The target is a DUF4387 domain-containing protein.

Target sequence: MRLEDLCAVCRSKNAGPFLITLDMIFKDPAAYGVVAAGRLITRELVADRYRIPPDDVVAIEYIDGLNAVKASYKRRVPAGSPGDPDCYGMNQEAPLLDISFPAELFNR

Starting binder sequence: GKGLIEVDGVLAFYEQEDDSDVIDVLMKTKDGIIVDIQIQPGKPEILKIENHLDVTIPVDDVKNLSKEEIKELVKKAIREVLELLNQ

This is the structural model for those sequences.
């Protein structure tokens, strides 16, 4: 099952000028529970998808009350600086969307 | 600091990385609107795409705040955004 299909929202945004945050808000609390229990979204996974060092992924938070995973990583350039292709940070979620998990983890 | 907080029946998660100039708040309104609030120095900003609202609430400084000061600032910010959405 693809992360895009599991999430109601999968979005990026700025968190100040030096960080991007990724919000993965799940459609189904049960699906969130599977992902959270297994800690399936890892620093290494995010770093690999974004082609950055794992140390540049500064946080991954599992937010049980919101059925959400929040990941933050260092920008290559500060927001709005010369050479910044995405000054609001709102166009960076695509590397997450086709992450897939075995469908058996989400059995009925 | 980070944590869960409830304001006027709305659950929110706030987070500030060490030495960060921003406190980030994620919440879902009762109407189902996803709201991200950035409490940081700079200019106010509101961006809306589909069912997602990004709000920047300007403050002079968020570094070196106590845990209690962060919570009060977050509560104030959440109330301001909820009030704005009822206009």
């Amino acid at each position: 099952m693809r992360l895009e299909d599991l999430c109601a929202v999968c979005r990026s945004k700025n968190a100040g000028p030096f960080l991007i945050t990724l919000d993965m808000i799940f459609k189904d609390p049960a699906a969130y529970g599977v992902v959270a229990a297994g800690r399936l979204i890892t620093r290494e996974l995010v770093a690999d998808r974004y082609r950055i060092p794992p140390d540049d992924v500064v946080a991954i938070e599992y937010i049980d009350g919101l059925n959400a995973v929040k990941a933050s990583y260092k920008r290559r350039v500060p927001a709005g600086s010369p050479g910044d292709p995405d000054c609001y940070g709102m166009n960076q979620e695509a590397p997450l969307l086709d992450i897939s998990f075995p469908a058996e983890l989400f059995n009925r | 600091g980070k944590g869960l907080i409830e304001v006027d029946g709305v659950l929110a998660f706030y987070e500030q990385e060490d030495d960060s100039d921003v406190i980030d708040v994620l919440m879902k309104t009762k109407d189902g609107i996803i709201v991200d609030i950035q409490i940081q120095p700079g200019k106010p900003e509101i961006l809306k795409i589909e069912n997602h609202l990004d709000v920047t609430i300007p403050v002079d400084d968020v570094k070196n705040l106590s845990k209690e000061e962060i919570k009060e600032l977050v509560k104030k910010a959440i109330r301001e955004v909820l009030e704005l959405l009822n206009q």

All structures and changes in binding described here are computed predictions, not laboratory measurements.

The first variant combines Glu15Gln and His52Lys, and its predicted interface is more stable than the starting design's. On the binder's second strand, Glu15 lies near the like-charged target Glu61, whereas neutral Gln15 only brushes it. On the sixth strand, Lys52 keeps the histidine's contact with target Arg11, reaches Val9 and forms a salt bridge with Asp23. Either relieved repulsion or the new charge pair could explain the gain. Both edits enter the running best.

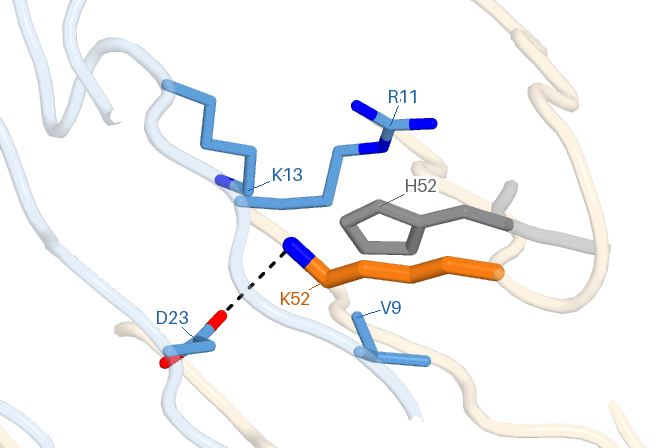
His52Lys near target Val9, Arg11, Lys13 and Asp23, with the old side chain gray, the new one orange and target residues blue. In every panel, a dashed line is a polar contact in that particular model; the text counts only contacts that most of the models share.

For Gln15Arg, Leu26Tyr, Ile34Leu and Glu50Asp together, the computed call is far worse. The edits alter the binder's contacts with target Ile25 and Leu66, made by Leu26 and, for Ile25, also Ile34, and shorten the loop residue paired with target Arg11. No reliable pose emerges, so no single cause can be identified, and the running best stands.

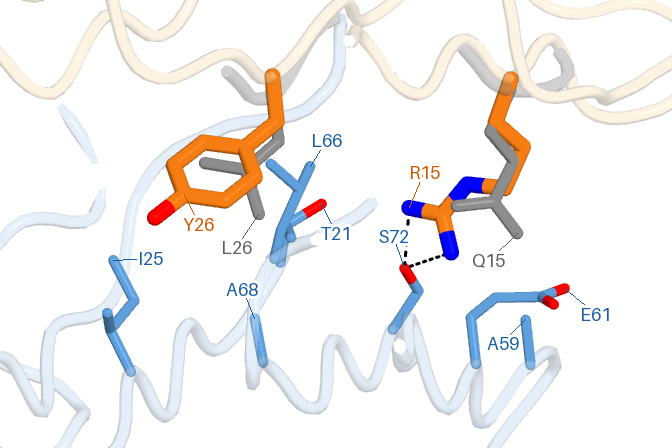
Leu26Tyr and Gln15Arg near target Ile25, Glu61, Leu66 and Ser72.

Predicted binding after Leu4Met is about the same. On the binder's first strand, methionine rests against target Ile63, which leucine only grazes, while binder Glu50 loses its salt bridge to target Arg11. The changes may offset each other or matter little. Leu4 stays.

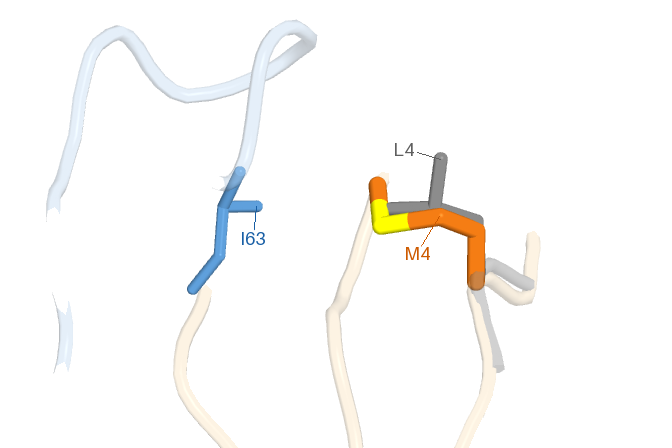
Leu4Met beside target Ile63.

Ser20Phe is predicted to enhance affinity. The small serine in this binder loop has no steady partner, but phenylalanine lies against target Leu19 and Val58, displacing binder Glu17 from both. An aromatic ring presumably covers this nonpolar patch better than a charged side chain does. The edit is carried forward.

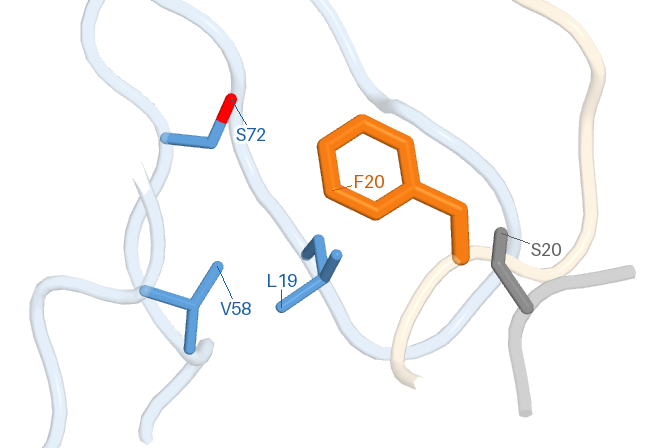
Ser20Phe near target Leu19, Val58 and Ser72.

The Leu26Lys and Lys52Pro variant is expected to bind far less strongly, and is dropped. Lysine puts a charge where the binder's third strand meets target Ile25 and Leu66. Proline removes the salt bridge to target Asp23 and lacks the backbone hydrogen that strands use to pair. Either could be damaging, but there is no dependable pose to examine.

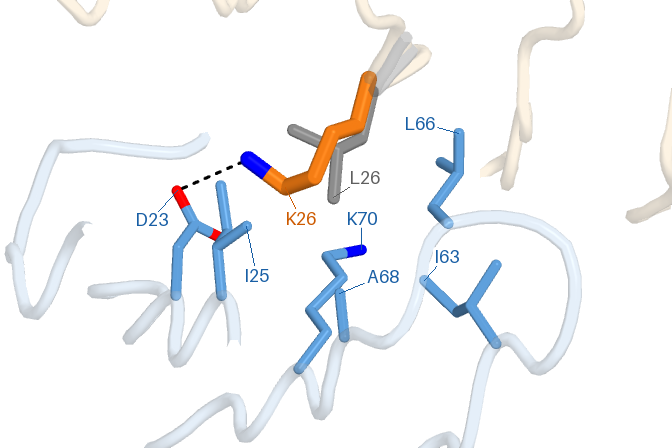
Leu26Lys near target Asp23, Ile25, Leu66 and Lys70.

After Phe20Met, Lys28Asp, Leu47Asp and Glu50Lys, the modelled interface is far less stable. The binder gives up its ring on target Leu19 and Val58, gains a charge where Leu47 meets target Tyr88, and reverses the charge facing target Arg11. Binder Lys28 has only a faint contact to lose. The pose is too uncertain to apportion blame, and none of the edits is kept.

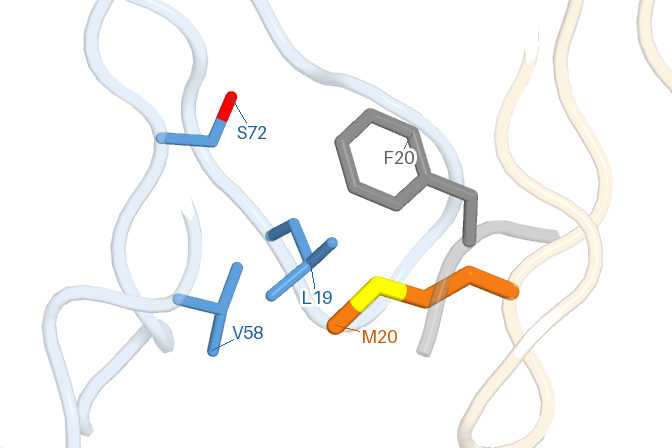
Phe20Met near target Leu19, Val58 and Ser72, with the variant laid onto the earlier design's pose.

For Phe13Leu, the computed call is far worse. On the binder's second strand, phenylalanine covers target Glu61 and Ile63. With leucine the binder adopts a different pose, in which this residue meets target Ile25 and Leu66. A flat ring may help hold the original arrangement in a way that a branched side chain cannot. Phe13 remains.

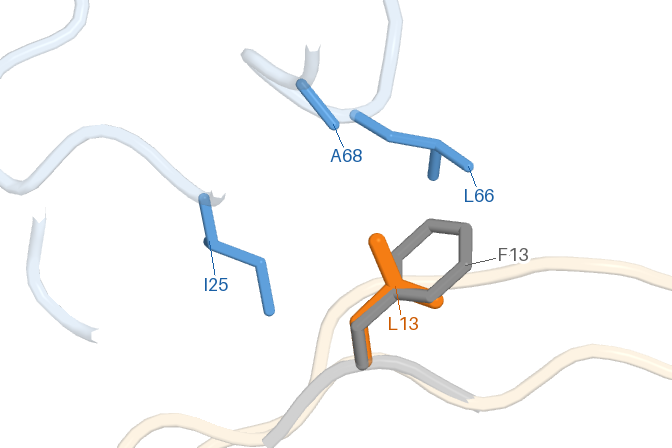
Phe13Leu near target Ile25, Leu66 and Ala68, with the old binder laid onto the new pose.

Predicted binding after Gln15Glu and Asp36Ala is weaker. Binder Gln15 hydrogen-bonds to target Glu61 in the running best, and glutamate restores the like-charge encounter, although it also pairs with target Lys70. Ala36, on the fourth strand, touches target Lys13 but forfeits the aspartate's bridge to Lys70. Binder Glu50 and Lys52 lose their bridges too. The result fits a preference for a neutral residue 15 without isolating it, and both edits are discarded.

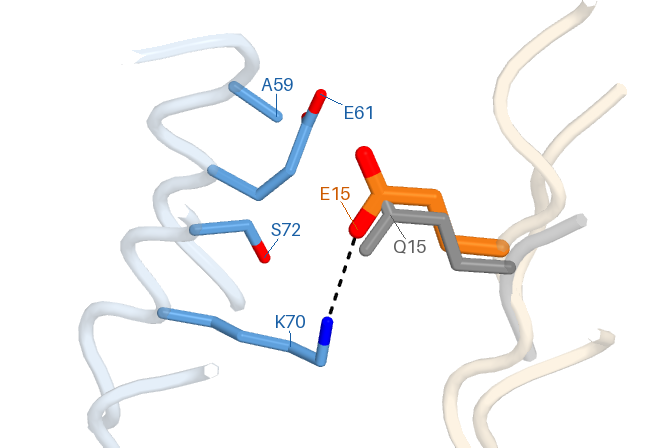
Gln15Glu near target Ala59, Glu61, Lys70 and Ser72.

Together, Lys2Glu, Leu11Ala, Asp21Tyr and Leu26Ile are predicted to reduce affinity sharply. Glu2 replaces the binder's salt bridge to target Glu61 with a potential repulsion, and Ala11 shortens the side chain against target Gly65. The other edits reshape residues beside target Phe18 and the Ile25 and Leu66 patch. No trustworthy pose is available to separate these effects, and the running best is unchanged.

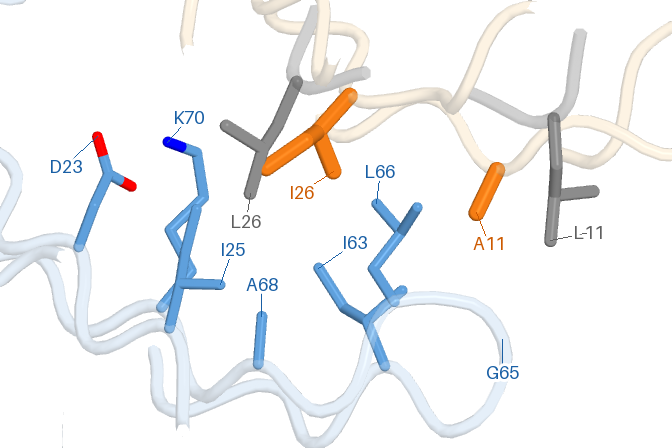
Leu26Ile and Leu11Ala near target Ile25, Ile63, Gly65 and Leu66.

The Lys2Tyr and Leu47Ala variant is expected to bind far less strongly. Tyrosine, on the binder's first strand, scarcely reaches target Glu61 and cannot replace the lysine's salt bridge, while binder Gln15 also loses its hydrogen bond there. Alanine, on the fifth strand, falls short of target Tyr88. Both losses plausibly contribute, and the variant is set aside.

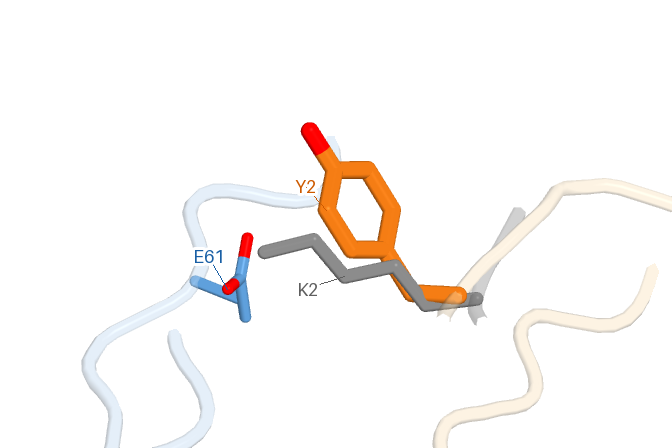
Lys2Tyr beside target Glu61.

The modelled interface after Glu17Phe and Gln38Ser is more stable. Phe17 removes another binder acid from the vicinity of target Glu61 and spreads across Leu19, Val58, Ala59 and Ser72. On the binder's fourth strand, Ser38 replaces the glutamine's glancing contacts with hydrogen bonds to target Lys13 and the backbone of Asn14. Binder Asp36 gains a bridge to Lys13 as Glu50 loses its bridge to Arg11. Nonpolar burial and better polar pairing may both help, and both edits are adopted.

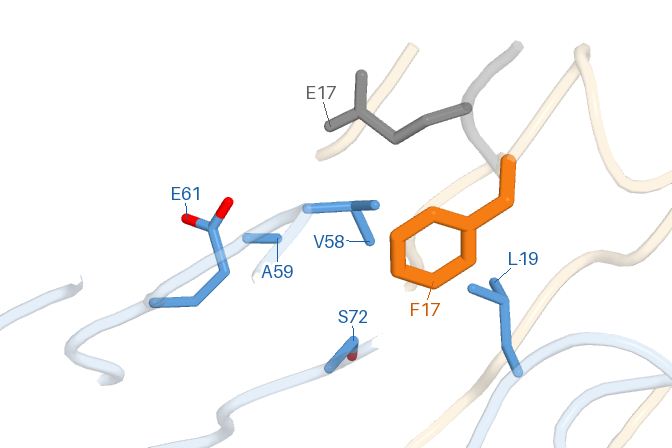
Glu17Phe near target Leu19, Val58, Ala59, Glu61 and Ser72.

For Asp24Ser, Lys28Gln, Thr56Asp and Asp61Ser, the computed call is better. On the binder's third strand, Ser24 exchanges a salt bridge to target Lys70 for a hydrogen bond. On the sixth, Asp56 bridges to target Lys13, taking over from binder Asp36, where threonine has no lasting contact. Binder residues 28 and 61 make little or no contact before or after. The acids may now be better distributed around the two target lysines, though no edit is tested alone. All four join the running best.

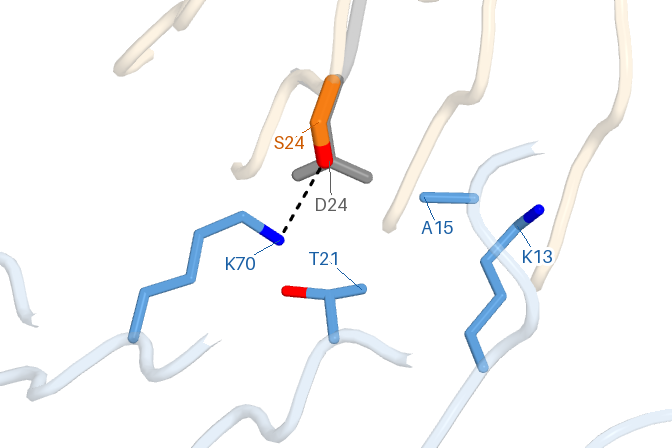
Asp24Ser near target Lys13, Ala15, Thr21 and Lys70.

Predicted binding after Ile49Val and Asp54Glu is weaker. On the binder's fifth strand, the shorter valine loses the isoleucine's contact with target Met90 and touches Arg11 instead. Binder residue 54 meets target Lys13 as either acid. The lost nonpolar contact is the more visible explanation, but the effects are not separated. Neither edit is retained.

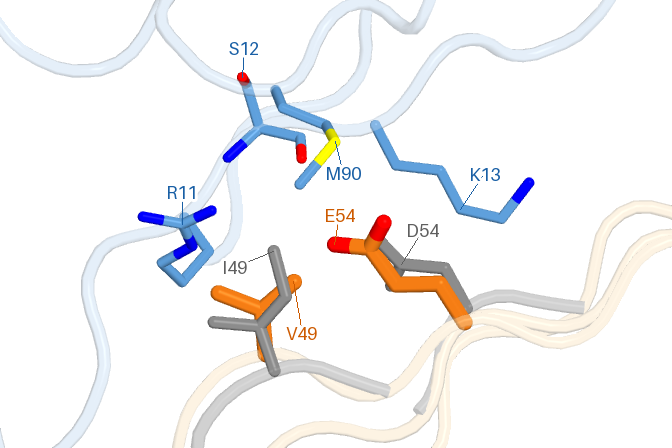
Asp54Glu and Ile49Val near target Arg11, Ser12, Lys13 and Met90.

Ser38Arg is predicted to reduce affinity greatly. Arginine keeps the hydrogen bond to the backbone of target Asn14 and gains a salt bridge with Asp23, but loses the hydrogen bond to Lys13 and brings positive charge close to both Lys13 and Lys70. Binder Asp36 and Lys52 also lose some contact with the target. Repulsion and bulk apparently outweigh the new bridge, so Ser38 stays.

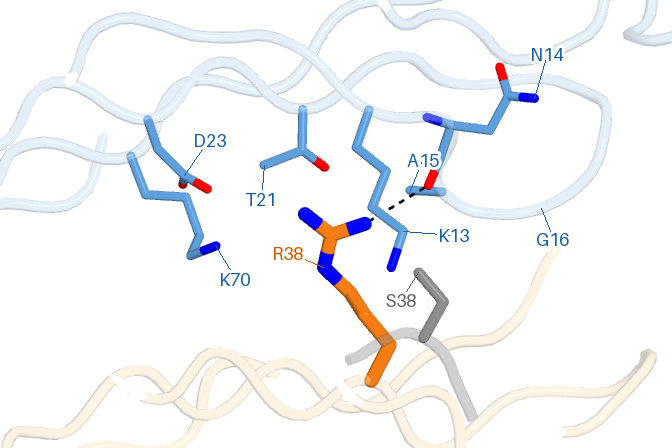
Ser38Arg near target Lys13, Asn14, Asp23 and Lys70.

The Ile49Glu variant is expected to bind far less strongly. Glutamate pairs with target Arg11 but abandons Met90, and binder Lys2 and Gln15 lose contacts with target Glu61. As with valine, leaving Met90 accompanies a poorer prediction, suggesting that this nonpolar contact is worth more than a salt bridge to Arg11. Ile49 is kept.

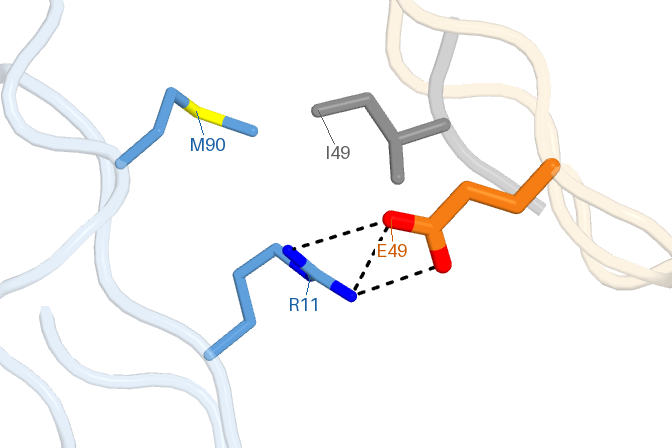
Ile49Glu near target Arg11 and Met90.

The modelled interface after Phe13His and Gln28Glu is about as stable as before. Histidine preserves the binder's contacts with target Glu61 and Ile63, and residue 28 still only skims target Leu66. Set beside the leucine result, this suggests that a flat ring matters more than hydrophobicity at binder position 13. The edits are not carried forward.

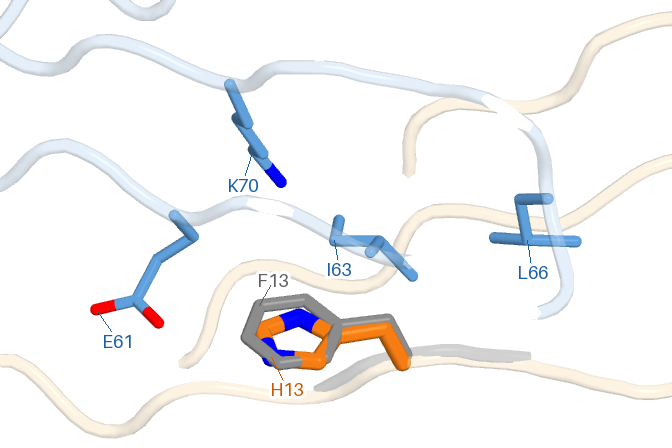
Phe13His near target Glu61, Ile63, Leu66 and Lys70.

The overall best design therefore carries Glu15Gln, Glu17Phe, Ser20Phe, Asp24Ser, Lys28Gln, Gln38Ser, His52Lys, Thr56Asp and Asp61Ser. It is predicted to bind far better than the starting design, with a confidently modelled interface.

Final binder sequence: GKGLIEVDGVLAFYQQFDDFDVISVLMQTKDGIIVDISIQPGKPEILKIENKLDVDIPVDSVKNLSKEEIKELVKKAIREVLELLNQ

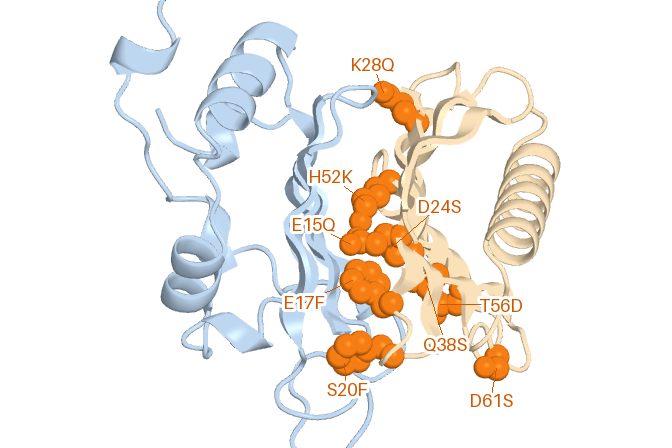
The final complex, with the target pale blue, the binder pale orange and side chains that differ from the start as orange spheres.

Against this target, the predictions favor a binder sheet that covers the nonpolar patches and matches the charges between them. Aromatic residues at binder positions 17 and 20 suit target Leu19 and Val58, a ring at 13 suits Ile63, and isoleucine at 49 suits Met90. Leucines at binder positions 26 and 47 appear worth keeping, although they are only tested alongside other edits.

Among polar contacts, the predictions favor binder Lys2 and Gln15 at target Glu61, Lys52 at Asp23, and small hydrogen-bonding or acidic side chains at binder positions 24, 36, 38 and 56 around target Lys13 and Lys70. Much of this evidence also comes from combined edits. They disfavor acids near target Glu61, a bulky positive residue near the two target lysines, and trading a nonpolar contact for a salt bridge.